Redesigning a minibinder for a bacterial metallo-beta-lactamase domain protein

The target is a bacterial metallo-beta-lactamase domain-containing protein.

Target sequence: MWQLPFENYTGELVFLQEGDFIEVGEDRLAVLLTPGHSPGSLSFYAEKEGFVIGGDVLFNGSVGRTDLPGGSFTTLFQSIQTKLFVLPDDTKVYSGHGPVTTIGFEKMNNPYVKLF

Starting minibinder: GYFMRFEVEANGKKYVLDIPINEDIYKKIKFSEEALELIKKLIKNVLESKAIKYEAKKIMEKIKTREEKIAFYAILGYLLNMHNFKLLKEKNQ

Predicted structure:
């Protein structure tokens, strides 16, 4: 039996929060709240598979735009530092923009959010 | 960017969704027609705030490659973000 995020007895899709899990096939995706591009932006971490689906948060060599209503670079920076850069360095990042990258590469090289 | 386009009818309205897919993944995926139809049904259910567990299970059974799995998870992530944002707007009423 498949479980999607806290569906209720009526079979309705429910609100997702930081710390929730989505079970997909034999995989489990951890829900990470990564605001900055938008206040409610979610990223999904597949720990066993070693990747994160980041949407419009962290890209190879760039980050999501923060100049639209509800956006904040300071918030996005904090999200990346506290939610993504804490993942293992070899974690692959699949964003909706650009090529695949890794957490470790972006920590060292990303001009917007690199450490140092 | 690279997008998968889906045209879906939900709640009596037509939607066109352009779902962004990672460049390296997009170039390697080729979902079967059966998988694409199941994905469209999943999208319809999300737009109607209905459970998607059956469709997602059936989609995972049709997936043949790791790249197709990653693409499906990207699609799912996009849809769940869209749904969460809709719910946030409703709570602010």
């Amino acid at each position: 039996m498949w479980q999607l995020p806290f569906e209720n007895y009526t079979g309705e899709l429910v609100f997702l929060q930081e710390g929730d899990f989505i079970e997909v096939g034999e995989d489990r995706l951890a829900v990470l709240l990564t605001p900055g591009h938008s206040p409610g932006s979610l990223s999904f971490y597949a720990e066993k598979e070693g990747f994160v689906i980041g949407g419009d948060v962290l890209f190879n060599g760039s980050v999501g735009r923060t100049d639209l209503p509800g956006g904040s670079f300071t918030t996005l920076f904090q999200s990346i530092q506290t939610k993504l850069f804490v993942l293992p360095d070899d974690t692959k990042v699949y964003s909706g923009h650009g090529p695949v990258t890794t957490i470790g590469f972006e920590k060292m090289n990303n001009p917007y959010v690199k450490l140092f | 960017g690279y997008f998968m386009r889906f045209e879906v009818e939900a709640n009596g309205k037509k939607y066109v969704l352009d779902i962004p897919i990672n460049e390296d993944i997009y170039k390697k995926i080729k979902f079967s027609e059966e998988a694409l139809e199941l994905i469209k049904k999943l999208i319809k259910n999300v737009l109607e705030s209905k459970a998607i567990k059956y469709e997602a299970k059936k989609i995972m059974e049709k997936i043949k490659t790791r790249e197709e799995k990653i693409a499906f998870y990207a699609i799912l992530g996009y849809l769940l973000n869209m749904h969460n944002f809709k719910l946030l707007k409703e709570k602010n009423q």

All structures and changes in binding described here are computed predictions, not measurements.

What do D24F and N84L do to binding? In the starting binder, our first incumbent, Asp24 rests against target Pro99 and hydrogen-bonds to the Val100 backbone. Binder Asn84 lies against target Phe15, Leu16 and Leu42, bonding to the Leu16 backbone.

Result: Predicted binding weakens sharply. Phe24 still touches its target loop, Leu84 turns toward target Trp2 and Leu4, and the binder shifts. Neither new side chain can hydrogen-bond, which probably removes anchors at both sites.

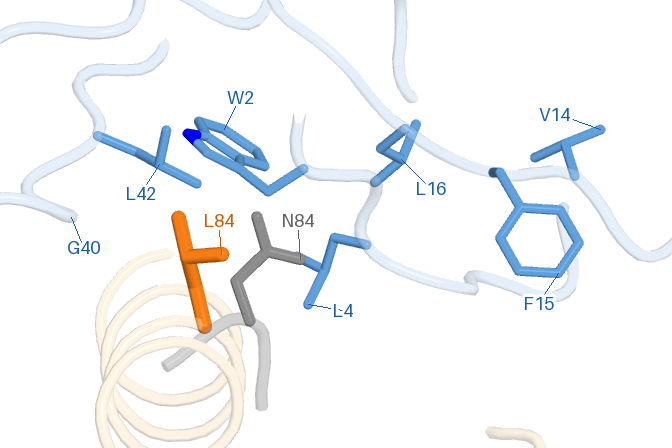
N84L beside target Phe15, Leu16 and Leu42, with the old side chain gray, the new one orange and target residues blue. Only one of the repeated predictions is pictured each time, with dashes for its possible hydrogen bonds; the discussion ignores those that don't recur across predictions.

How do N22S and I70E rate? Binder Asn22, in a loop, touches target Tyr94 and bonds to the backbone of Ser95 and Gly98. Ile70, on the binder's fourth helix, leans on target Phe51 and Tyr94.

Result: Very harmful, by prediction. The binder moves, Ser22 bonds to target Gly96 instead, and Glu70 loses Phe51. Serine may be too short for the original bonds, and a charge likely suits the aromatic patch poorly.

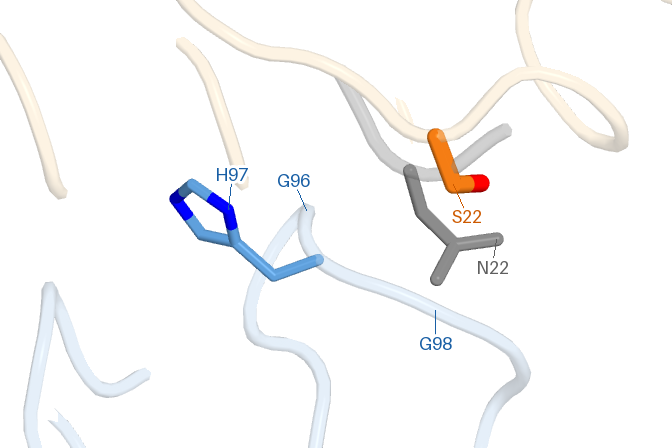
N22S near target Gly96, His97 and Gly98, with the old binder laid onto the new pose.

Do N81D and H83I help or hurt? On the same helix, Asn81 touches target Leu42 and bonds to its backbone, while His83 meets target Leu13.

Result: They hurt predicted binding badly. Asp81 keeps the bond, but Ile83 meets target Pro5 instead, and the displaced binder loses contacts at target Gly11 and Leu13. A partly buried charge at 81 could be costly, though either mutation may be responsible.

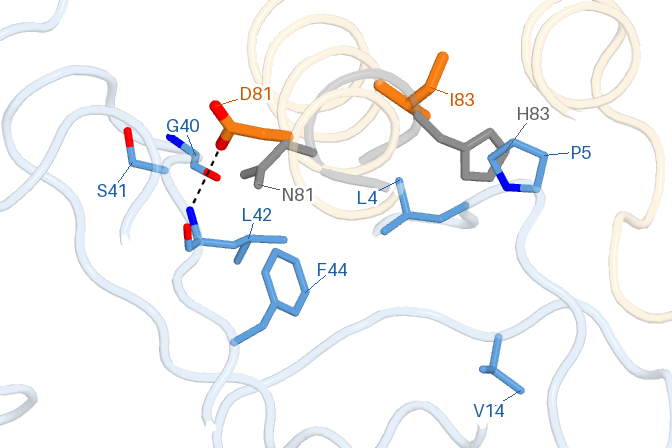
N81D and H83I with target Pro5, Leu42 and Phe44.

Is the N84Q, F85E variant an improvement? Binder Asn84 holds the target's Leu16 backbone, whereas its neighbor Phe85 makes no lasting contact.

Result: Yes, a predicted improvement, and this design becomes the incumbent. Gln84 preserves the bond and also reaches target Gly40. Glu85 hydrogen-bonds to target Ser38 and the backbone of Gly40 and Ser41. Longer polar side chains seem to fit this loop, though the credit cannot be divided between them.

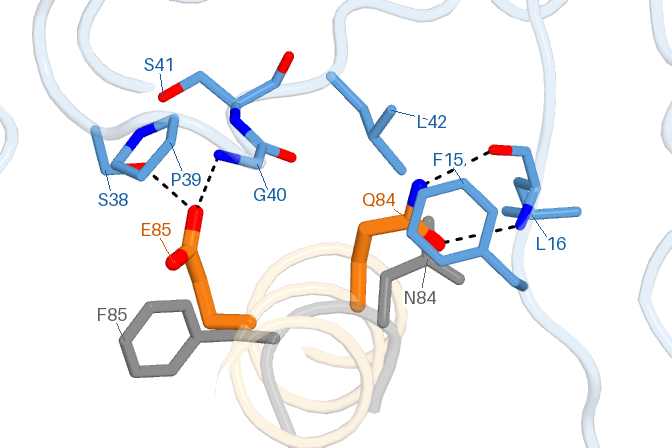
N84Q and F85E with target Leu16 and the Ser38 to Ser41 loop.

What do A51N and E85M do to binding? Ala51, in a binder loop, touches target Gly11, and Glu85 bonds to the target's Ser38 loop.

Result: Nothing notable; predicted binding holds steady and the incumbent stays. Asn51 bonds to the Gly11 backbone, while Met85 trades hydrogen bonds for contact with target Pro39 and Gly40. Either the changes offset each other or the glutamate's bonds are dispensable.

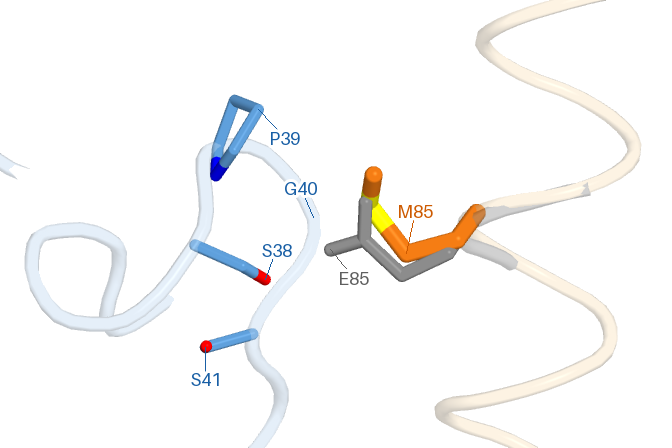
E85M beside target Ser38, Pro39, Gly40 and Ser41.

How does A51N rate alongside N81T? Binder Ala51 sits by target Gly11, and Asn81 bonds to the target's Leu42 backbone.

Result: Neutral, most likely, in the model. Asn51 simply touches Gly11, and Thr81 only grazes the target around Leu42. The lost bond appears to matter little when the replacement is small and uncharged.

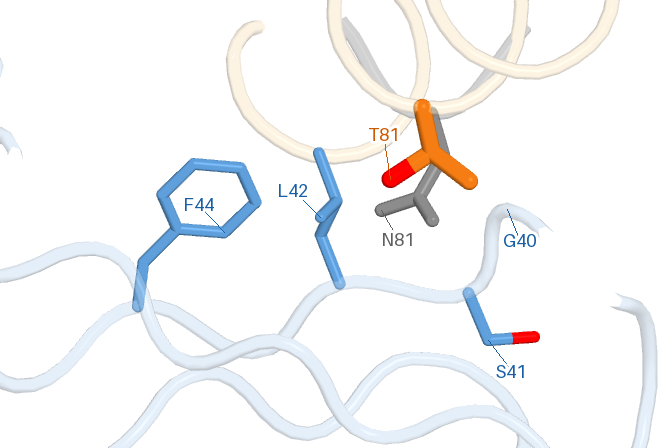
N81T near target Gly40, Ser41, Leu42 and Phe44.

Do L80F and N81K help or hurt? Binder Leu80 nestles against target Leu16 and Phe44, next to Asn81 and its bond to target Leu42.

Result: They hurt predicted binding. Phe80 adds target Ile22 and Lys81 trades Leu42 for Ser41, while binder Val46 and Ile52 let go of target Leu13. The bulkier pair may crowd the helix, and charge at 81 is again a suspect.

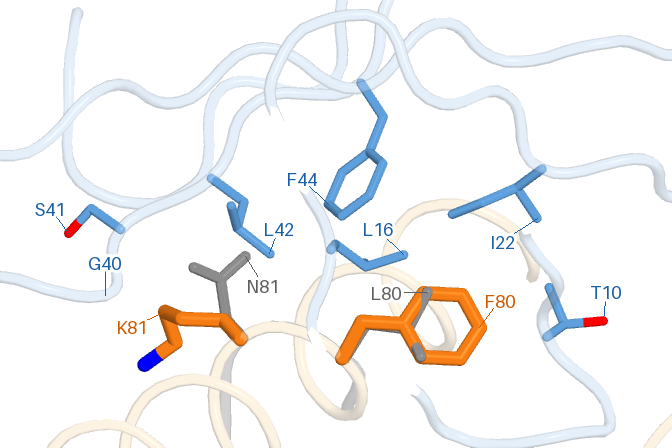
L80F and N81K among target Leu16, Ile22, Ser41, Leu42 and Phe44.

Is the R66H, L76D variant an improvement? Binder Arg66 forms a salt bridge with target Glu49 and bonds to its backbone. Leu76 merely brushes target Ile22 and Val24.

Result: No; predicted binding is neither better nor worse. His66 gives up the bridge, and Asp76 scarcely reaches Ile22. Both positions probably lie at the rim, where water can satisfy a charge.

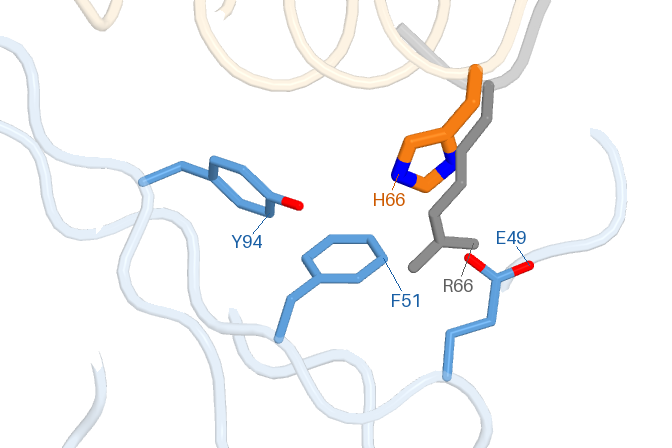
R66H near target Glu49, Phe51 and Tyr94.

What do G1S and Y15V do to binding? Neither Gly1, at the binder's tip, nor Tyr15, in its second strand, holds on to the target.

Result: Predicted binding holds steady. Ser1 skims target Gly96 and His97, and Val15 stays clear, as might be expected outside the main interface.

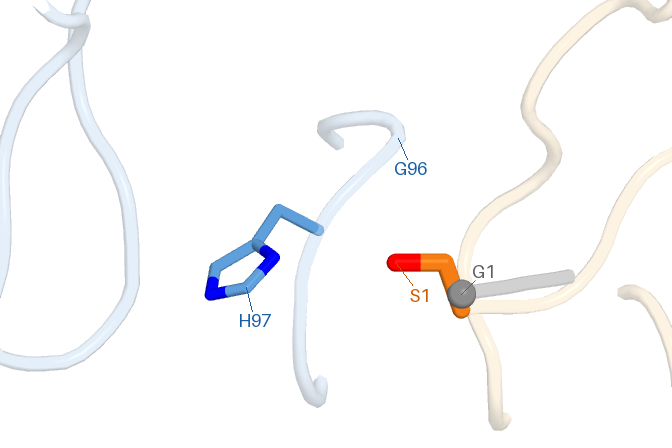
G1S near target Gly96 and His97.

How do E23V and Q84M rate? Binder Glu23 shares a backbone hydrogen bond with target Gly98. Gln84 bonds to target Leu16 and touches Phe15, Gly40 and Leu42.

Result: Harmful, the prediction says. Val23 loses its bond, Met84 leaves Phe15 and Leu16 for target Trp2, and binder Glu85 releases target Ser38 and Gly40. The echo of N84L suggests that an amide at 84 keeps the helix aligned, although both designs carry a second mutation.

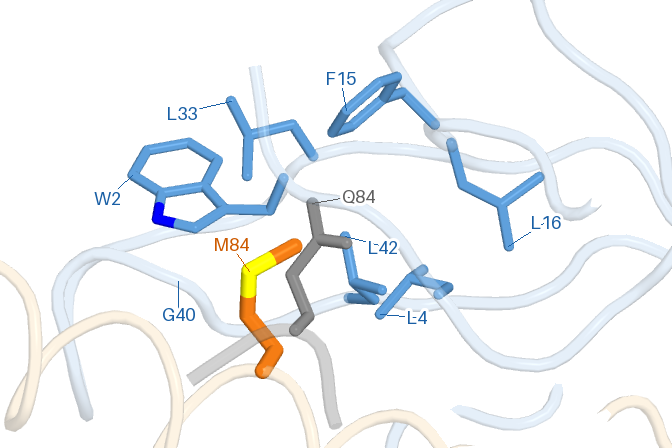
Q84M among target Trp2, Phe15, Leu16, Gly40 and Leu42.

Do I21V and A51K help or hurt? Binder Ile21 lightly touches target Ser95, and Ala51 rests on target Gly11.

Result: Neither, as modelled. Val21 remains marginal, while Lys51 reaches target Glu12 and makes a backbone bond with Gly11. These loop contacts are probably too exposed to add much.

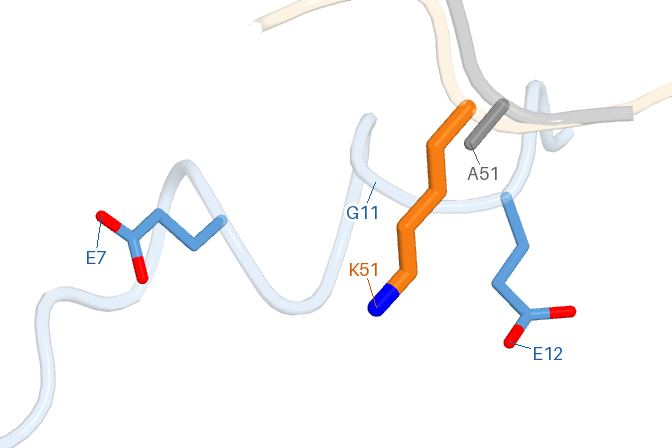
A51K near target Glu7, Gly11 and Glu12.

Is the A56K, A74Q variant an improvement? Ala56, on the binder's third helix, has no stable target partner. Ala74, on the fourth, only just reaches target Ile53.

Result: Yes, predicted binding improves, and this design takes over as the incumbent, with Gln84 and Glu85 retained. Lys56 bonds to the backbone of target Glu23. Gln74 settles against Ile53 and bonds to the target's Ser95 backbone. Both plausibly span gaps that alanine leaves open, but their separate contributions are unknown.

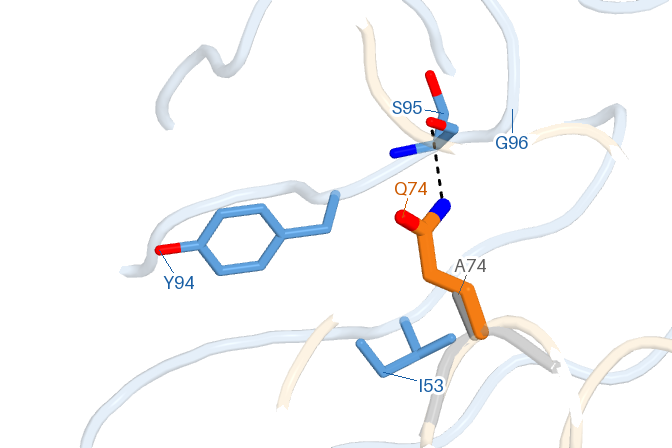
A74Q with target Ile53, Tyr94, Ser95 and Gly96.

What do I29A and K91L do to binding? Binder Ile29, in a loop, and Lys91, late in the fourth helix, both stand clear of the target.

Result: Nothing notable is predicted. Ala29 stays away, and Leu91 meets target Phe15. Binder Leu87 and Leu88 already cover that ring, perhaps leaving little to gain.

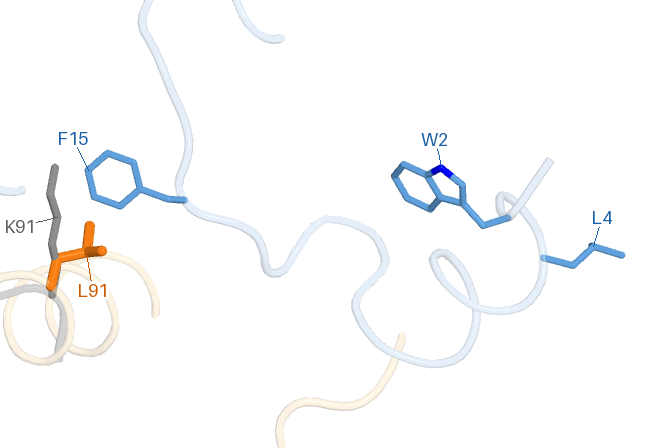
K91L near target Trp2, Leu4 and Phe15.

How do D24R and E85D rate? Binder Asp24 touches target Pro99 and bonds to the Val100 backbone. Glu85 bonds to target Ser38, Gly40 and Ser41.

Result: Most likely harmful to predicted binding. Arg24 detaches, and binder Glu23 loses target Gly98. The shorter Asp85 keeps Ser38 and Gly40 but misses Ser41. Since methionine is tolerated at 85, losing Asp24 seems the likelier cause.

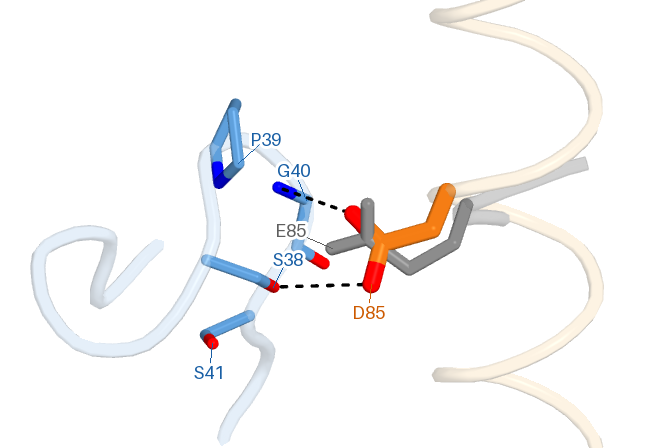
E85D beside target Ser38, Pro39, Gly40 and Ser41.

Do Y73H and K86W help or hurt? Binder Tyr73 sits among target Val24, Leu29, Phe51 and Ile53, hydrogen-bonding to Asp27 and the Val24 backbone. Lys86 makes no regular contact.

Result: They hurt, according to the model. His73 keeps the same neighbors and the Asp27 bond but loses the one to Val24. Trp86 reaches target Leu13, which binder Val46 releases. The smaller, more polar ring may fill the pocket less well.

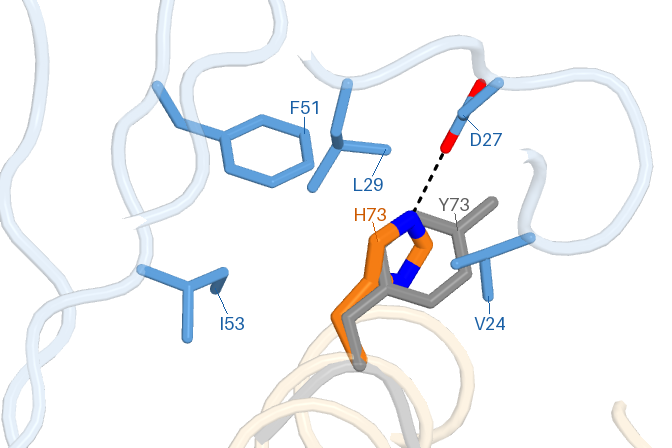
Y73H among target Val24, Asp27, Leu29, Phe51 and Ile53.

Is the A51F, R66K variant an improvement? In this incumbent, binder Ala51 has no firm contact. Arg66 pairs with target Glu49 and bonds to Tyr94, close to the like-charged Lys92.

Result: No; binding is predicted to stay level. Phe51 of the binder touches target Gly11, while Lys66 drops the Glu49 and Tyr94 links and remains near Lys92. As with histidine here, the salt bridge looks optional.

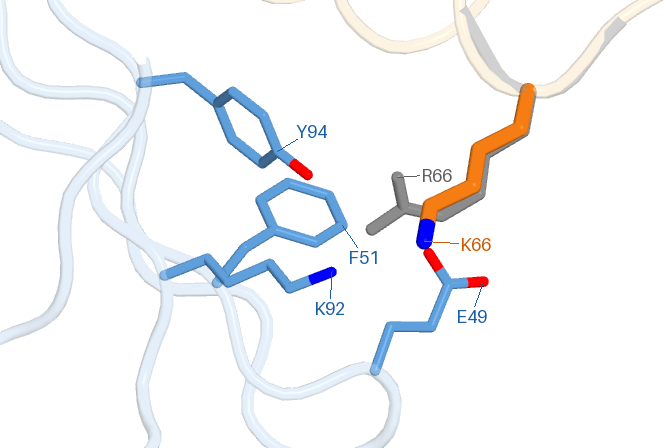
R66K near target Glu49, Phe51, Lys92 and Tyr94.

What do Y73W and L80E do to binding? Binder Tyr73 bonds to target Val24 and Asp27 within its pocket, and Leu80 covers target Leu16, Ile22 and Phe44.

Result: They greatly weaken predicted binding. Trp73 spreads to target Ala46 and Glu49 but forms neither bond. Glu80 keeps leucine's neighbors, placing a charge on an oily surface. Both changes could be costly despite the broader contact.

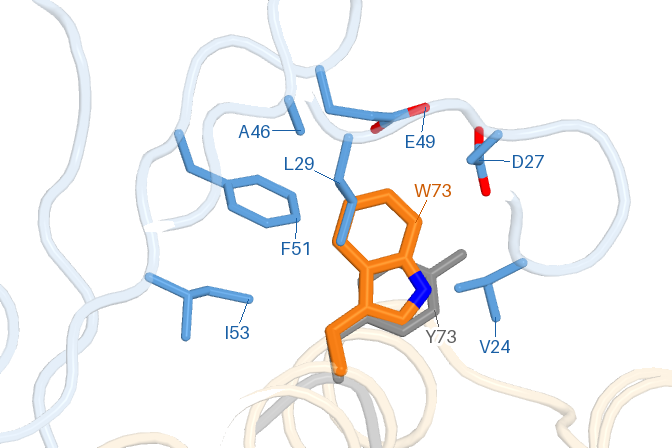
Y73W among target Val24, Asp27, Leu29, Ala46, Glu49, Phe51 and Ile53.

How do I70F and Y73F rate? Binder Ile70 lies against target Phe51 and Tyr94, a helical turn from Tyr73 and its bonds to target Val24 and Asp27.

Result: Harmful, as computed. Phe70 extends to target Glu49, while Phe73 loses those bonds and its contact with target Ile53. The missing hydroxyl is a plausible cause, though extra bulk at 70 may contribute.

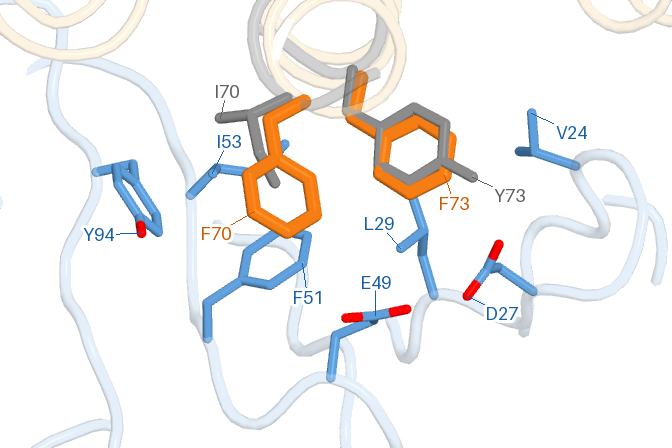
I70F and Y73F with target Val24, Asp27, Phe51, Ile53 and Tyr94.

Do M60L and L80A help or hurt? Met60, on the binder's third helix, touches target Val24 and Gly25. Leu80 fills the space by target Leu16, Ile22 and Phe44.

Result: They hurt predicted binding, so the incumbent stands. Leu60 loses Gly25, and Ala80 gives up Leu16 and Ile22 while picking up target Phe6. Alanine probably underfills this hydrophobic patch.

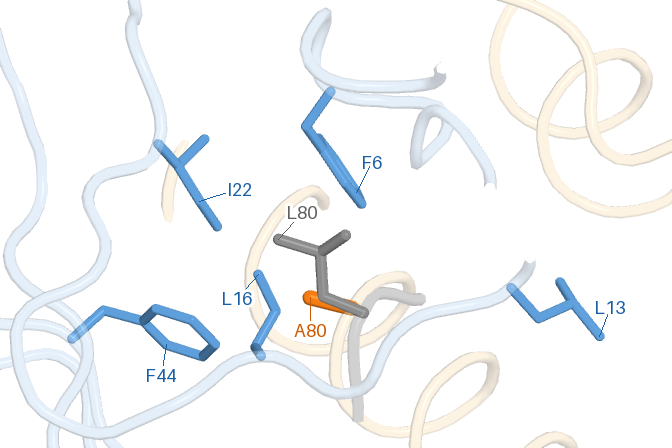
L80A near target Phe6, Leu16, Ile22 and Phe44.

The best design overall carries A56K, A74Q, N84Q and F85E. It is predicted to bind far better than the start, with a confidently modelled interface.

Final sequence: GYFMRFEVEANGKKYVLDIPINEDIYKKIKFSEEALELIKKLIKNVLESKAIKYEKKKIMEKIKTREEKIAFYQILGYLLNMHQEKLLKEKNQ

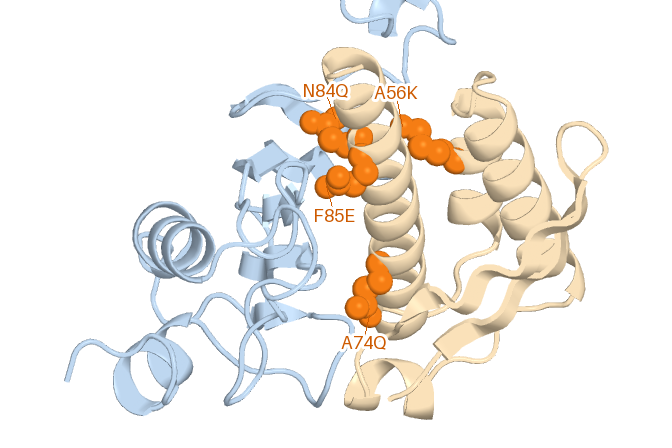
The whole final complex, with the target pale blue, the binder pale orange and side chains that differ from the start as orange spheres.

What does this target want? Because mutations come in pairs, each preference is an inference, but the predictions favor a helix that combines fitted hydrophobic side chains with hydrogen bonds to the target's backbone. They favor tyrosine at binder position 73, whose ring fills the pocket around target Leu29 and Phe51 while its hydroxyl reaches Val24 and Asp27. Medium aliphatic residues suit 70, against target Phe51 and Tyr94, and 80, against target Leu16, Ile22 and Phe44.

Around that core, the predictions favor polar side chains of the right reach. Binder Asn22 and Asp24 hold the target's Ser95 to Val100 loop, and Gln84 holds target Leu16. Lys56, Gln74 and Glu85 add bonds to target Glu23, Ser95 and the Ser38 loop, respectively, although methionine also appears acceptable at 85. Binder positions 51 and 66 are forgiving and offer little predicted gain.

The predictions argue against charge at binder positions 70, 80 and 81, hydrophobic replacements at 84, other rings at 73, a much larger or smaller residue at 80, and giving up Asn22 or Asp24.